Q: What surface of the target does this binder cover?

A: The target is a DUF1799 domain-containing protein from Pseudomonadota. The binder, an antibody Fv, covers its N-terminal tail, the helix that follows and part of a helix near the C-terminus. Nothing here has been made or tested; structures and binding effects alike are predictions.

Q: These are the sequences, each chain numbered sequentially.

Target: MEIPPDQVEAVTLFFSLATQWREGFSGRIGLDYAAIRPTAEMAGIELTPDLFRDLRAMETEALKVWSEKRT

Starting binder: VH: QVQLVQSGAEVKKPGASVKVSCKASGYTFTDYPISWVRQAPGQGLEWMGWIFPELDLTSYNQKLQGRVTMTTDTSTSTAYMELRSLRSDDTAVYYCARDGEETPLVFDYWGQGTLVTVSS VL: DIVMTQSPDSLAVSLGERATINCKSSQSLLSSKDQKNLLTWYQQKPGQPPKLLIYWASTRASGVPDRFSGSGSGTDFTLTISSLQAEDVAVYYCQSPRKLRYTFGQGTKLEIK

Structure prediction before any mutation:
């Protein structure tokens, strides 16, 4: 996984969303963005534009990792 | 209390593979990443990669040249590290370590270590 | 990749004296959002796995004696043992979690003089 989260909160939130992925025919296709704010609030994390950008970077890298496993 | 208990020592020949296990207890296994770290005799610590069990999401040290695979069996709360195409410089003690429950990005508990010896 | 460099590689210190170990990172470990320096210290005694000592540069882990302290910010960090005890003989490692690629310093061996 090559995009670095330099924040404890970003890593915490990303893994807290582990059950909140949309599923397609061939596996996960993306995070359910509607779940992000409630999850951050329950974790006591302030959702900011920078935090969201880090989440999207981590989402993209996770999808890449899973795609490479399917080959 | 959290425990990480690893499989026993292994002796292998160059070109073989080894699979080390790490059985976790005392916490919710699927909620936290497990990392693997190795230490060659008389040398420092080298991070090999991590796995997040709930997602089957992995990240590997590229210096291992794609020779490592990390997996989990959530039904037994066990993590596995397989290293393929073994070389003599893969001789090391292999540790599993848990990412901290209240200290993310920190290894708060470590397994006892597994010696893997690669010799011809 | 980030490079973590410790100094010295080894040192010998008399019982009851102060020991100081330095760690430099090639990139800043300051998380501006968290206002924390994401630098970890581990202690590894002979024949044992590493043990968490200090996290976030200066917070002692549970059960770690007061004589251990960490300081520093950005790229320069220090582990201090204020009054060395016999059981402190170990190799000490600093670690960066940056980019979720955990990088260790090369280690500093501490011995009793």
């Amino acid at each position: 996984m090559e995009i670095p989260p330099d924040q404890v909160e970003a890593v915490t939130l990303f893994f807290s969303l582990a059950t909140q992925w949309r599923e397609g025919f061939s596996g996960r296709i993306g995070l359910d963005y509607a779940a992000i704010r409630p999850t951050a609030e329950m974790a006591g994390i302030e959702l900011t534009p920078d935090l969201f950008r880090d989440l999207r970077a981590m989402e993209t890298e996770a999808l890449k990792v899973w795609s490479e496993k399917r080959t | 209390q959290v425990q990480l208990v690893q499989s026993g020592a292994e002796v292998k020949k160059p070109g073989a593979s080894v699979k080390v296990s790490c059985k976790a207890s005392g916490y919710t296994f699927t909620d936290y990443p497990i990392s693997w770290v190795r230490q060659a005799p008389g040398q420092g610590l080298e991070w090999m990669g991590w796995i997040f069990p709930e997602l089957d999401l992995t990240s590997y040290n590229q210096k291992l040249q794609g020779r490592v695979t990390m997996t989990t069996d959530t039904s037994t709360s066990t993590a596995y590290m397989e290293l393929r195409s073994l070389r003599s410089d893969d001789t090391a003690v292999y540790y599993c370590a848990r990412d901290g429950e209240e200290t993310p990005l920190v290894f708060d508990y470590w397994g006892q270590g597994t010696l893997v010896t690669v010799s011809s | 990749d980030i490079v973590m460099t410790q100094s010295p590689d080894s040192l010998a210190v008399s019982l009851g004296e102060r020991a100081t170990i330095n760690c430099k990172s090639s990139q800043s470990l300051l998380s501006s959002k968290d206002q924390k320096n994401l630098l970890t210290w581990y202690q590894q005694k002979p024949g044992q796995p590493p043990k968490l000592l200090i996290y976030w540069a200066s917070t002692r882990a549970s059960g770690v004696p007061d004589r251990f302290s960490g300081s520093g910010s950005g790229t320069d960090f220090t582990l201090t043992i204020s009054s060395l005890q016999a059981e402190d003989v170990a190799v000490y490692y600093c670690q960066s979690p940056r980019k979720l690629r955990y990088t260790f310093g090369q280690g500093t061996k501490l011995e009793i003089k």

In the first round, would ordering heavy-chain F52Y/L55W give me a better binder?

A: No, a far worse one is predicted. Heavy-chain Phe52 rests against the target's Phe15 and Ala18, and its CDR-H2 neighbour Leu55 against Ala18 and Trp66. The larger replacements may crowd this hydrophobic patch, but the variant has no reliable pose to confirm that.

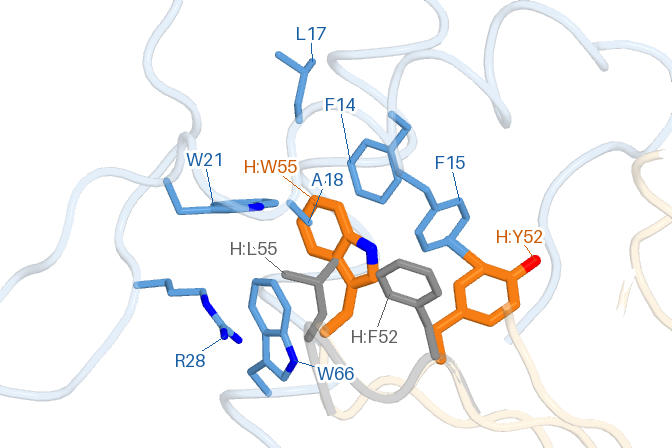
Heavy-chain F52Y/L55W near target Phe15, Ala18 and Trp66, with old side chains gray, new ones orange and target residues blue. Here and below, any dashes link polar atoms that lie close in one sampled model; some don't hold up in repeat predictions, and the text doesn't count them.

Q: Does heavy-chain P104V with light-chain L38V push affinity up or down?

A: Down, by prediction. Heavy-chain position 104, in CDR-H3, trades the target's Val8 for Val11 and Thr12. Light-chain Val38 keeps leucine's contact with Val8, but light-chain Ser31 loses its hydrogen bond to the target's Asp6 backbone. Removing proline may also loosen the loop.

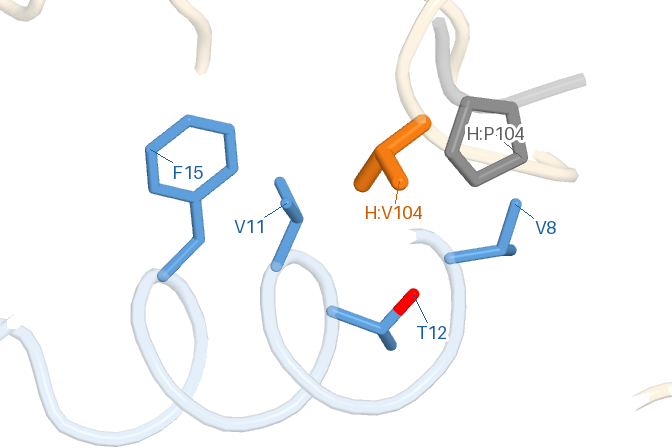
Heavy-chain P104V near target Val8, Val11 and Thr12.

Q: What is your verdict on heavy-chain W50R/L105V with light-chain R98H?

A: Very unfavourable; predicted binding falls sharply, and the placement becomes uncertain. In the baseline, heavy-chain Trp50 covers target Met1 and Phe15, heavy-chain Leu105 meets Val11, and light-chain Arg98 forms a salt bridge with Asp6. Charge beside a greasy surface, a shorter side chain and a mostly neutral histidine could each hurt.

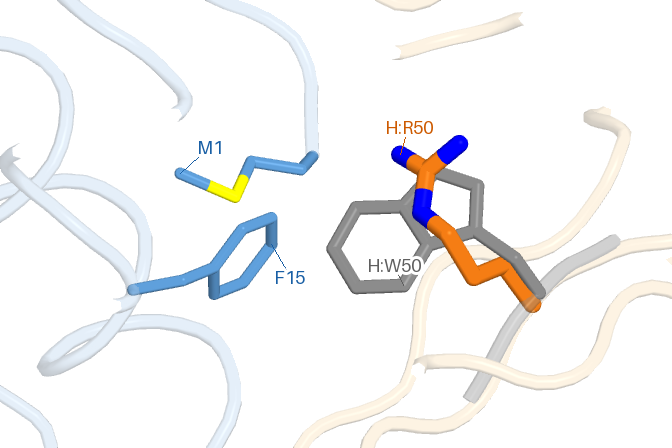
Heavy-chain W50R, overlaid on the earlier pose, near target Met1 and Phe15.

Q: Does heavy-chain F52L/L105N with light-chain K99S give better affinity than the baseline?

A: No, much poorer predicted affinity, with no dependable pose. The heavy chain gives up a ring against target Phe15 and turns polar beside Val11, plausibly weakening both contacts. Light-chain Lys99 only grazes the target's tail beforehand.

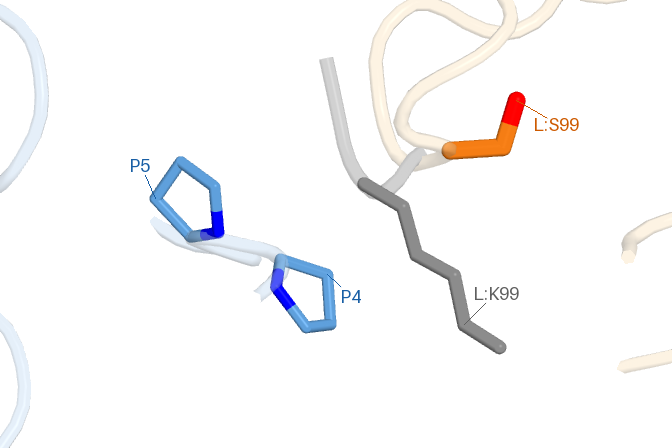
Light-chain K99S, overlaid on the earlier pose, near target Pro4 and Pro5.

Q: Should I worry that heavy-chain F52Q with light-chain K33L/D34L might wreck binding?

A: Yes, binding is predicted to worsen greatly, and no clear pose emerges. In CDR-L1, light-chain Lys33 lies against target Gln7, and Asp34 hydrogen-bonds to the Val8 backbone. Leucines put grease at this polar edge, while glutamine puts an amide beside target Phe15; either may be costly.

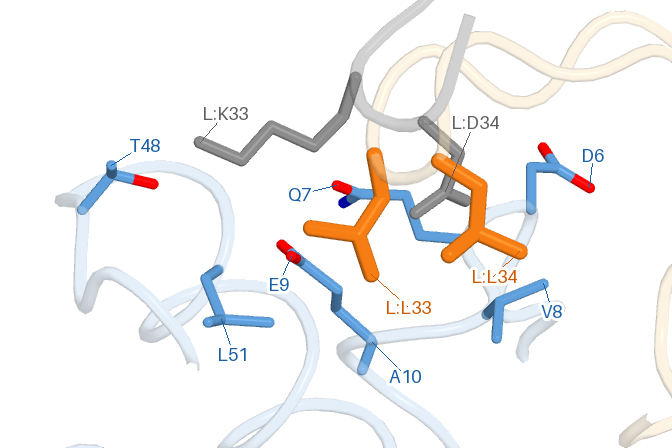
Light-chain K33L/D34L, overlaid on the earlier pose, near target Gln7, Val8 and Glu9.

Q: Would ordering heavy-chain E54R/E102S give me a better binder?

A: Yes, a better one is predicted, and it becomes the baseline. Heavy-chain Arg54 leans on target Ala18 as the glutamate does, and position 102 has no lasting contact either way. Heavy-chain Asp56 gains a backbone hydrogen bond to target Trp66. Shedding two negative charges may suit this acidic target, though neither change is isolated.

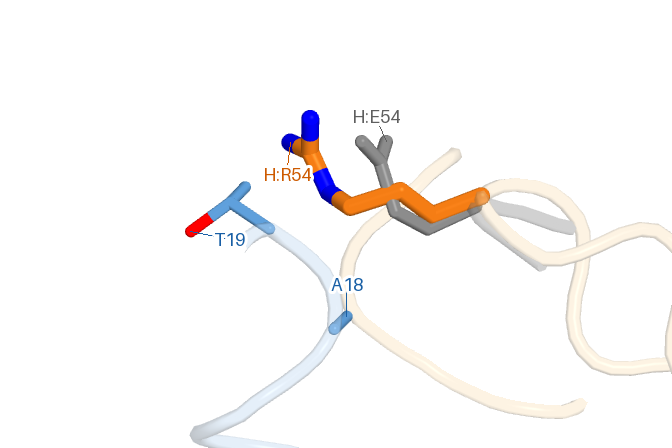
Heavy-chain E54R near target Ala18 and Thr19.

Q: Which way does heavy-chain F52W/L105F with light-chain D34E push affinity?

A: Far down, the prediction says. Both larger rings keep their target partners, but heavy-chain Trp50 loses target Phe15, Pro104 loses Val8, and Asp56 loses its bond to Trp66. The bulk may displace neighbours, despite new light-chain contacts with the target's tail. Light-chain Glu34 also keeps a negative charge beside target Glu9.

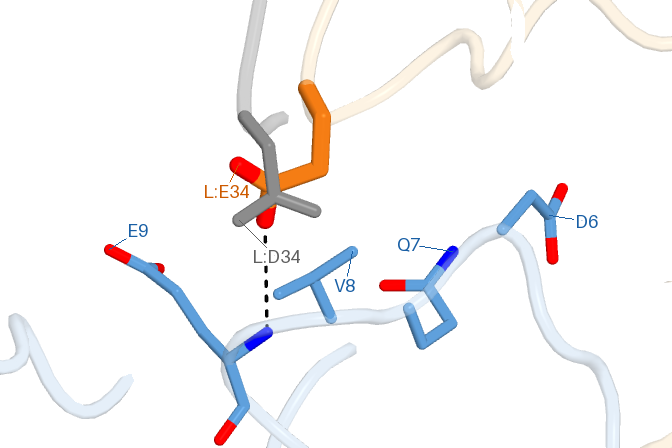
Light-chain D34E near target Val8 and Glu9.

Q: How would you judge heavy-chain T58S with light-chain D34N?

A: Unfavourable; predicted binding goes down. Heavy-chain Thr58 touches and hydrogen-bonds to target Lys69, which serine only brushes. Light-chain Asn34 removes the like-charge pairing with target Glu9, but gives up aspartate's packing and its hydrogen bonds to the Val8 and Glu9 backbone. Light-chain Ser31 also loses its bond to target Asp6.

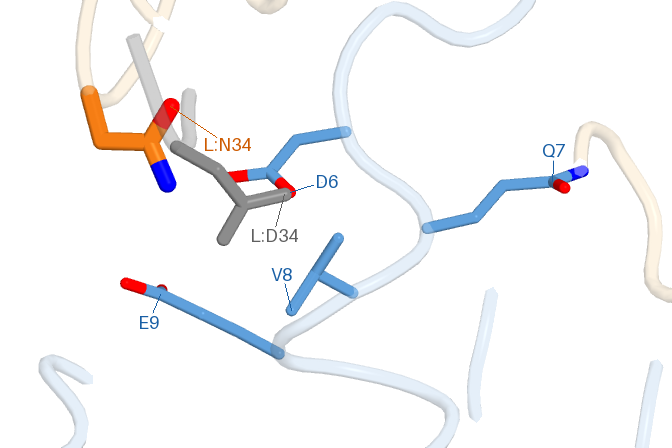
Light-chain D34N near target Gln7, Val8 and Glu9.

Q: Does heavy-chain E101T with light-chain K33L beat the baseline's affinity?

A: No, predicted affinity is poorer. Heavy-chain position 101 makes no consistent contact before or after. Light-chain Leu33 leaves target Gln7 for Asp50, an unlikely partner for a hydrophobic side chain, and heavy-chain Asp56 and Thr58 lose their hydrogen bonds to target Trp66 and Lys69.

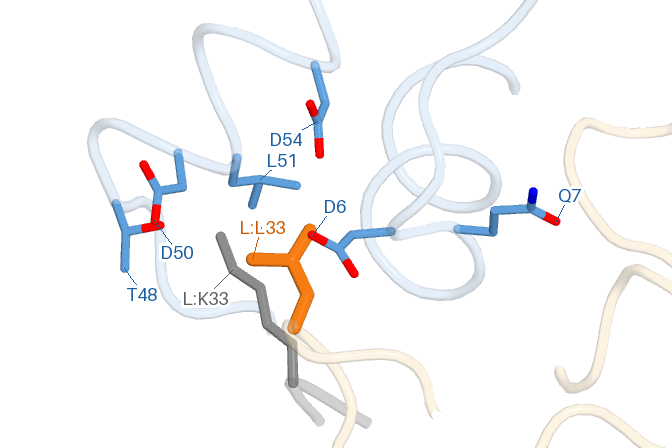
Light-chain K33L near target Gln7 and Asp50.

Q: I'm worried heavy-chain F52D/L55N/L105W might ruin binding. Should I be?

A: Yes, binding is predicted to be far worse, with no trustworthy pose. Aspartate and asparagine would pay to shed water against target Phe15, Ala18 and Trp66, and tryptophan may be too large beside Val8 and Val11.

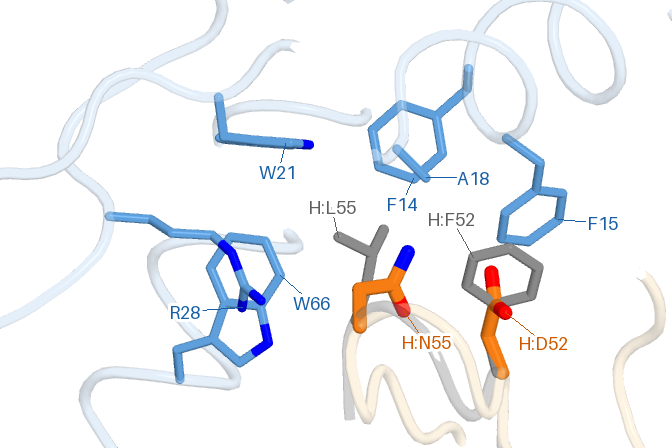
Heavy-chain F52D/L55N, overlaid on the earlier pose, near target Phe15, Ala18 and Trp66.

Q: Would heavy-chain F52L with light-chain D34N be a better binder to order?

A: No, it is predicted to be worse. Heavy-chain Leu52 keeps target Phe15 but misses Ala18, suggesting that it covers less than the ring does. Light-chain Asn34 again only skims target Glu9. A new contact between heavy-chain Leu55 and target Arg28 apparently cannot compensate.

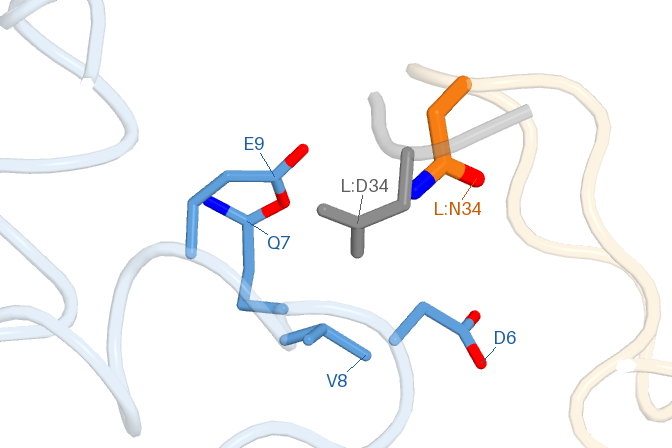
Light-chain D34N beside target Asp6 through Glu9.

Q: In your opinion, does heavy-chain L55D with light-chain D34Y move affinity up or down?

A: Steeply down in the prediction, and the pose is unresolved. Heavy-chain Asp55 would put charge where leucine meets target Ala18 and Trp66, while light-chain Tyr34 may not fit where aspartate bonds to the target's backbone.

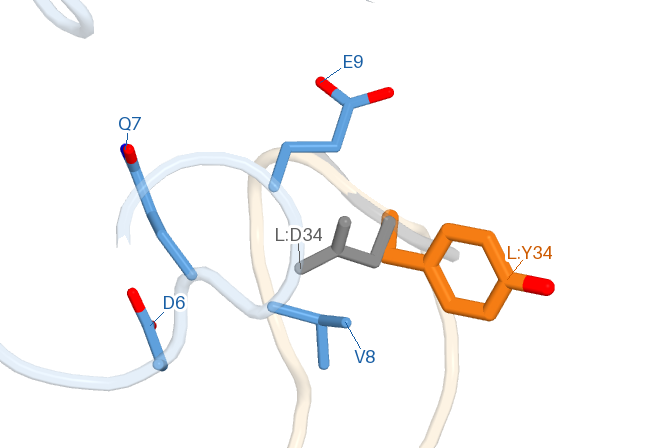
Light-chain D34Y, overlaid on the earlier pose, near target Val8 and Glu9.

Q: What verdict would you give light-chain L38V/K99T?

A: Strongly unfavourable; modelled binding drops a long way. Light-chain Val38 holds target Val8 but loses Asp6, and Thr99, in CDR-L3, merely grazes Ile3 where lysine lies against Pro5. Both may be too short. Heavy-chain hydrogen bonds to target Trp66 and Lys69 also disappear.

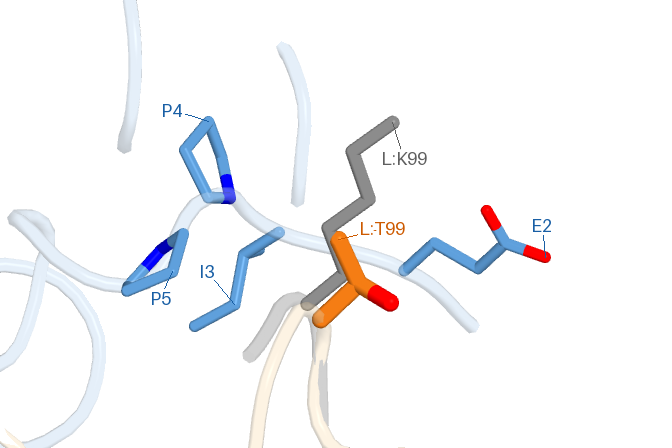
Light-chain K99T near target Ile3, Pro4 and Pro5.

Q: Does heavy-chain D99S/E101T give better affinity than the baseline?

A: Yes, better predicted affinity, so both changes carry forward. Neither CDR-H3 position touches the target consistently before or after, so contacts do not explain it. Less negative charge, or a different loop shape, might.

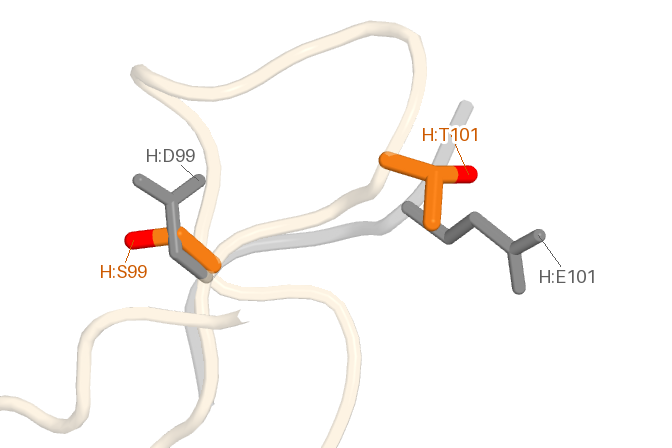
Heavy-chain D99S/E101T, with no target residue close enough to draw.

Q: Should I be concerned that heavy-chain T58S with light-chain K33L might wreck binding?

A: Yes, binding is predicted to worsen. Heavy-chain Ser58 lacks threonine's methyl and hardly reaches target Lys69. Light-chain Leu33 keeps target Gln7 but swaps Asp50 for Leu51, removing a positive charge from beside an acid. Light-chain Lys99 gains a backbone bond to target Asp6, while heavy-chain Asp56 loses its bond to Trp66.

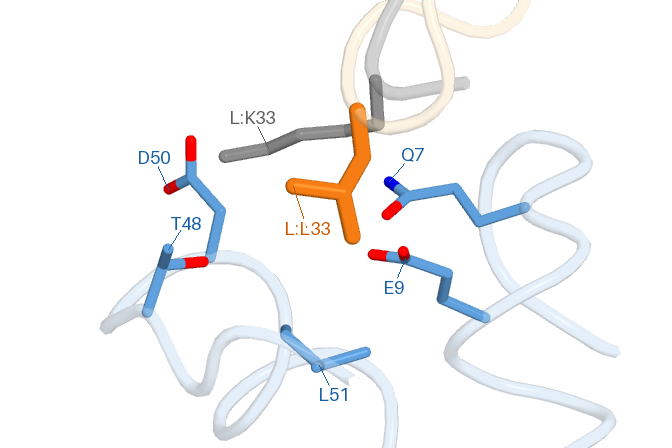
Light-chain K33L near target Gln7, Asp50 and Leu51.

Q: Would ordering heavy-chain V106Y with light-chain K33L get me a better binder?

A: No, a much worse one is predicted. Heavy-chain position 106 stays off the target, yet the pose shifts, perhaps because tyrosine reshapes CDR-H3. Light-chain Leu33 meets target Ile45 instead of Gln7 and Asp50. CDR-H3 picks up target Thr12 and Phe15, but CDR-H2 loses contacts with Arg28, Trp66 and Lys69.

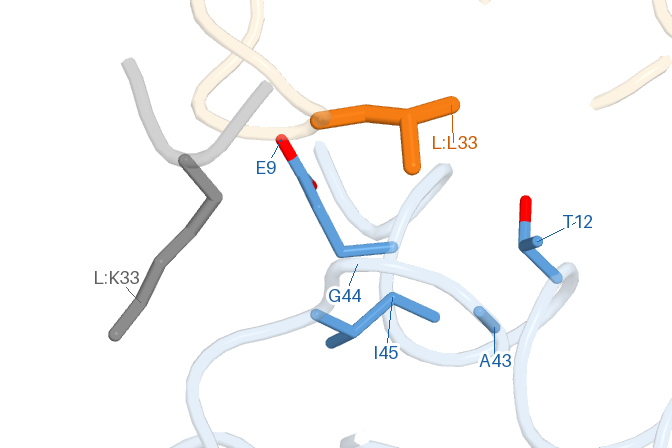
Light-chain K33L, with the old binder overlaid on the new pose, near target Glu9 and Ile45.

Q: Does heavy-chain P33F with light-chain D34N/P97V push affinity up or down?

A: Up, by prediction, making this the baseline. Heavy-chain Phe33, in CDR-H1, replaces proline against target Phe15, probably offering more surface. Heavy-chain Leu55 also reaches Phe15, and Thr58 and Thr101 gain backbone hydrogen bonds with target Met1 and Thr12, although CDR-H2 loses some contacts with Arg28, Trp66 and Lys69. Light-chain Asn34 only brushes target Glu9, and position 97 stays out of contact. No change can take sole credit, and D34N also appears in two losing rounds.

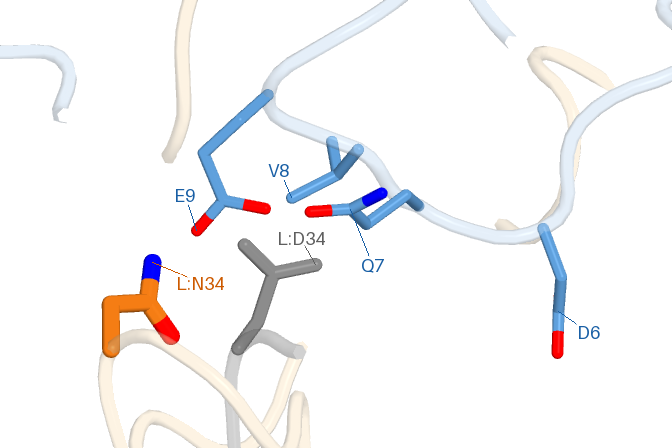
Light-chain D34N near target Asp6, Gln7, Val8 and Glu9.

Q: Which design is best overall?

A: The one carrying heavy-chain P33F/E54R/D99S/E101T/E102S and light-chain D34N/P97V. It is predicted to bind far better than the start, with a confidently modelled interface.

Final binder: VH: QVQLVQSGAEVKKPGASVKVSCKASGYTFTDYFISWVRQAPGQGLEWMGWIFPRLDLTSYNQKLQGRVTMTTDTSTSTAYMELRSLRSDDTAVYYCARSGTSTPLVFDYWGQGTLVTVSS VL: DIVMTQSPDSLAVSLGERATINCKSSQSLLSSKNQKNLLTWYQQKPGQPPKLLIYWASTRASGVPDRFSGSGSGTDFTLTISSLQAEDVAVYYCQSVRKLRYTFGQGTKLEIK

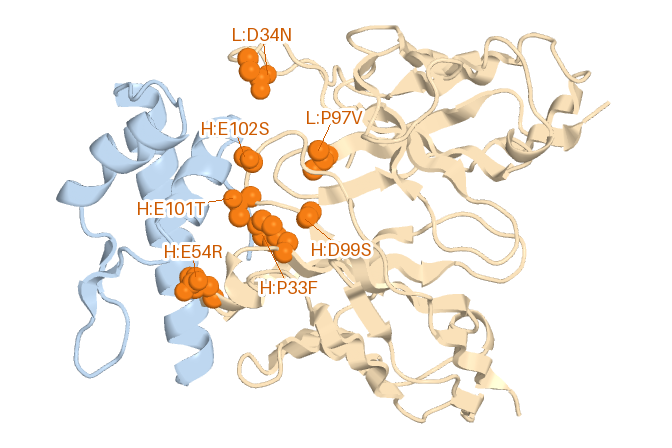
The final complex, with the target pale blue, the binder pale orange and side chains that differ from the start as orange spheres.

Q: What does this target want from a binder?

A: The predictions favor a hydrophobic centre. Heavy-chain Phe33, Phe52 and Leu55 gather around target Phe15, while heavy-chain Leu57 fills the patch formed by Met1, Phe14, Ala62, Val65 and Trp66. Heavy-chain Trp50 and light-chain Leu100 meet target Ile3, and light-chain Leu38 covers Val8.

At the rim they favor complementary charge and long side chains: heavy-chain Asp56 against target Lys69, and light-chain Arg98 against Asp6, Lys33 beside Gln7 and Glu9, and Lys99 along the tail. They also favor fewer acids at heavy-chain 54 and in CDR-H3, where small polar residues meet target Val8, Thr12 and Phe15.

They disfavor replacing heavy-chain Phe52, Leu55 or Leu105, shortening heavy-chain Thr58 or light-chain Leu38 or Lys99, and putting leucine at light-chain 33. Every round combines changes, so these are recurring patterns rather than isolated effects.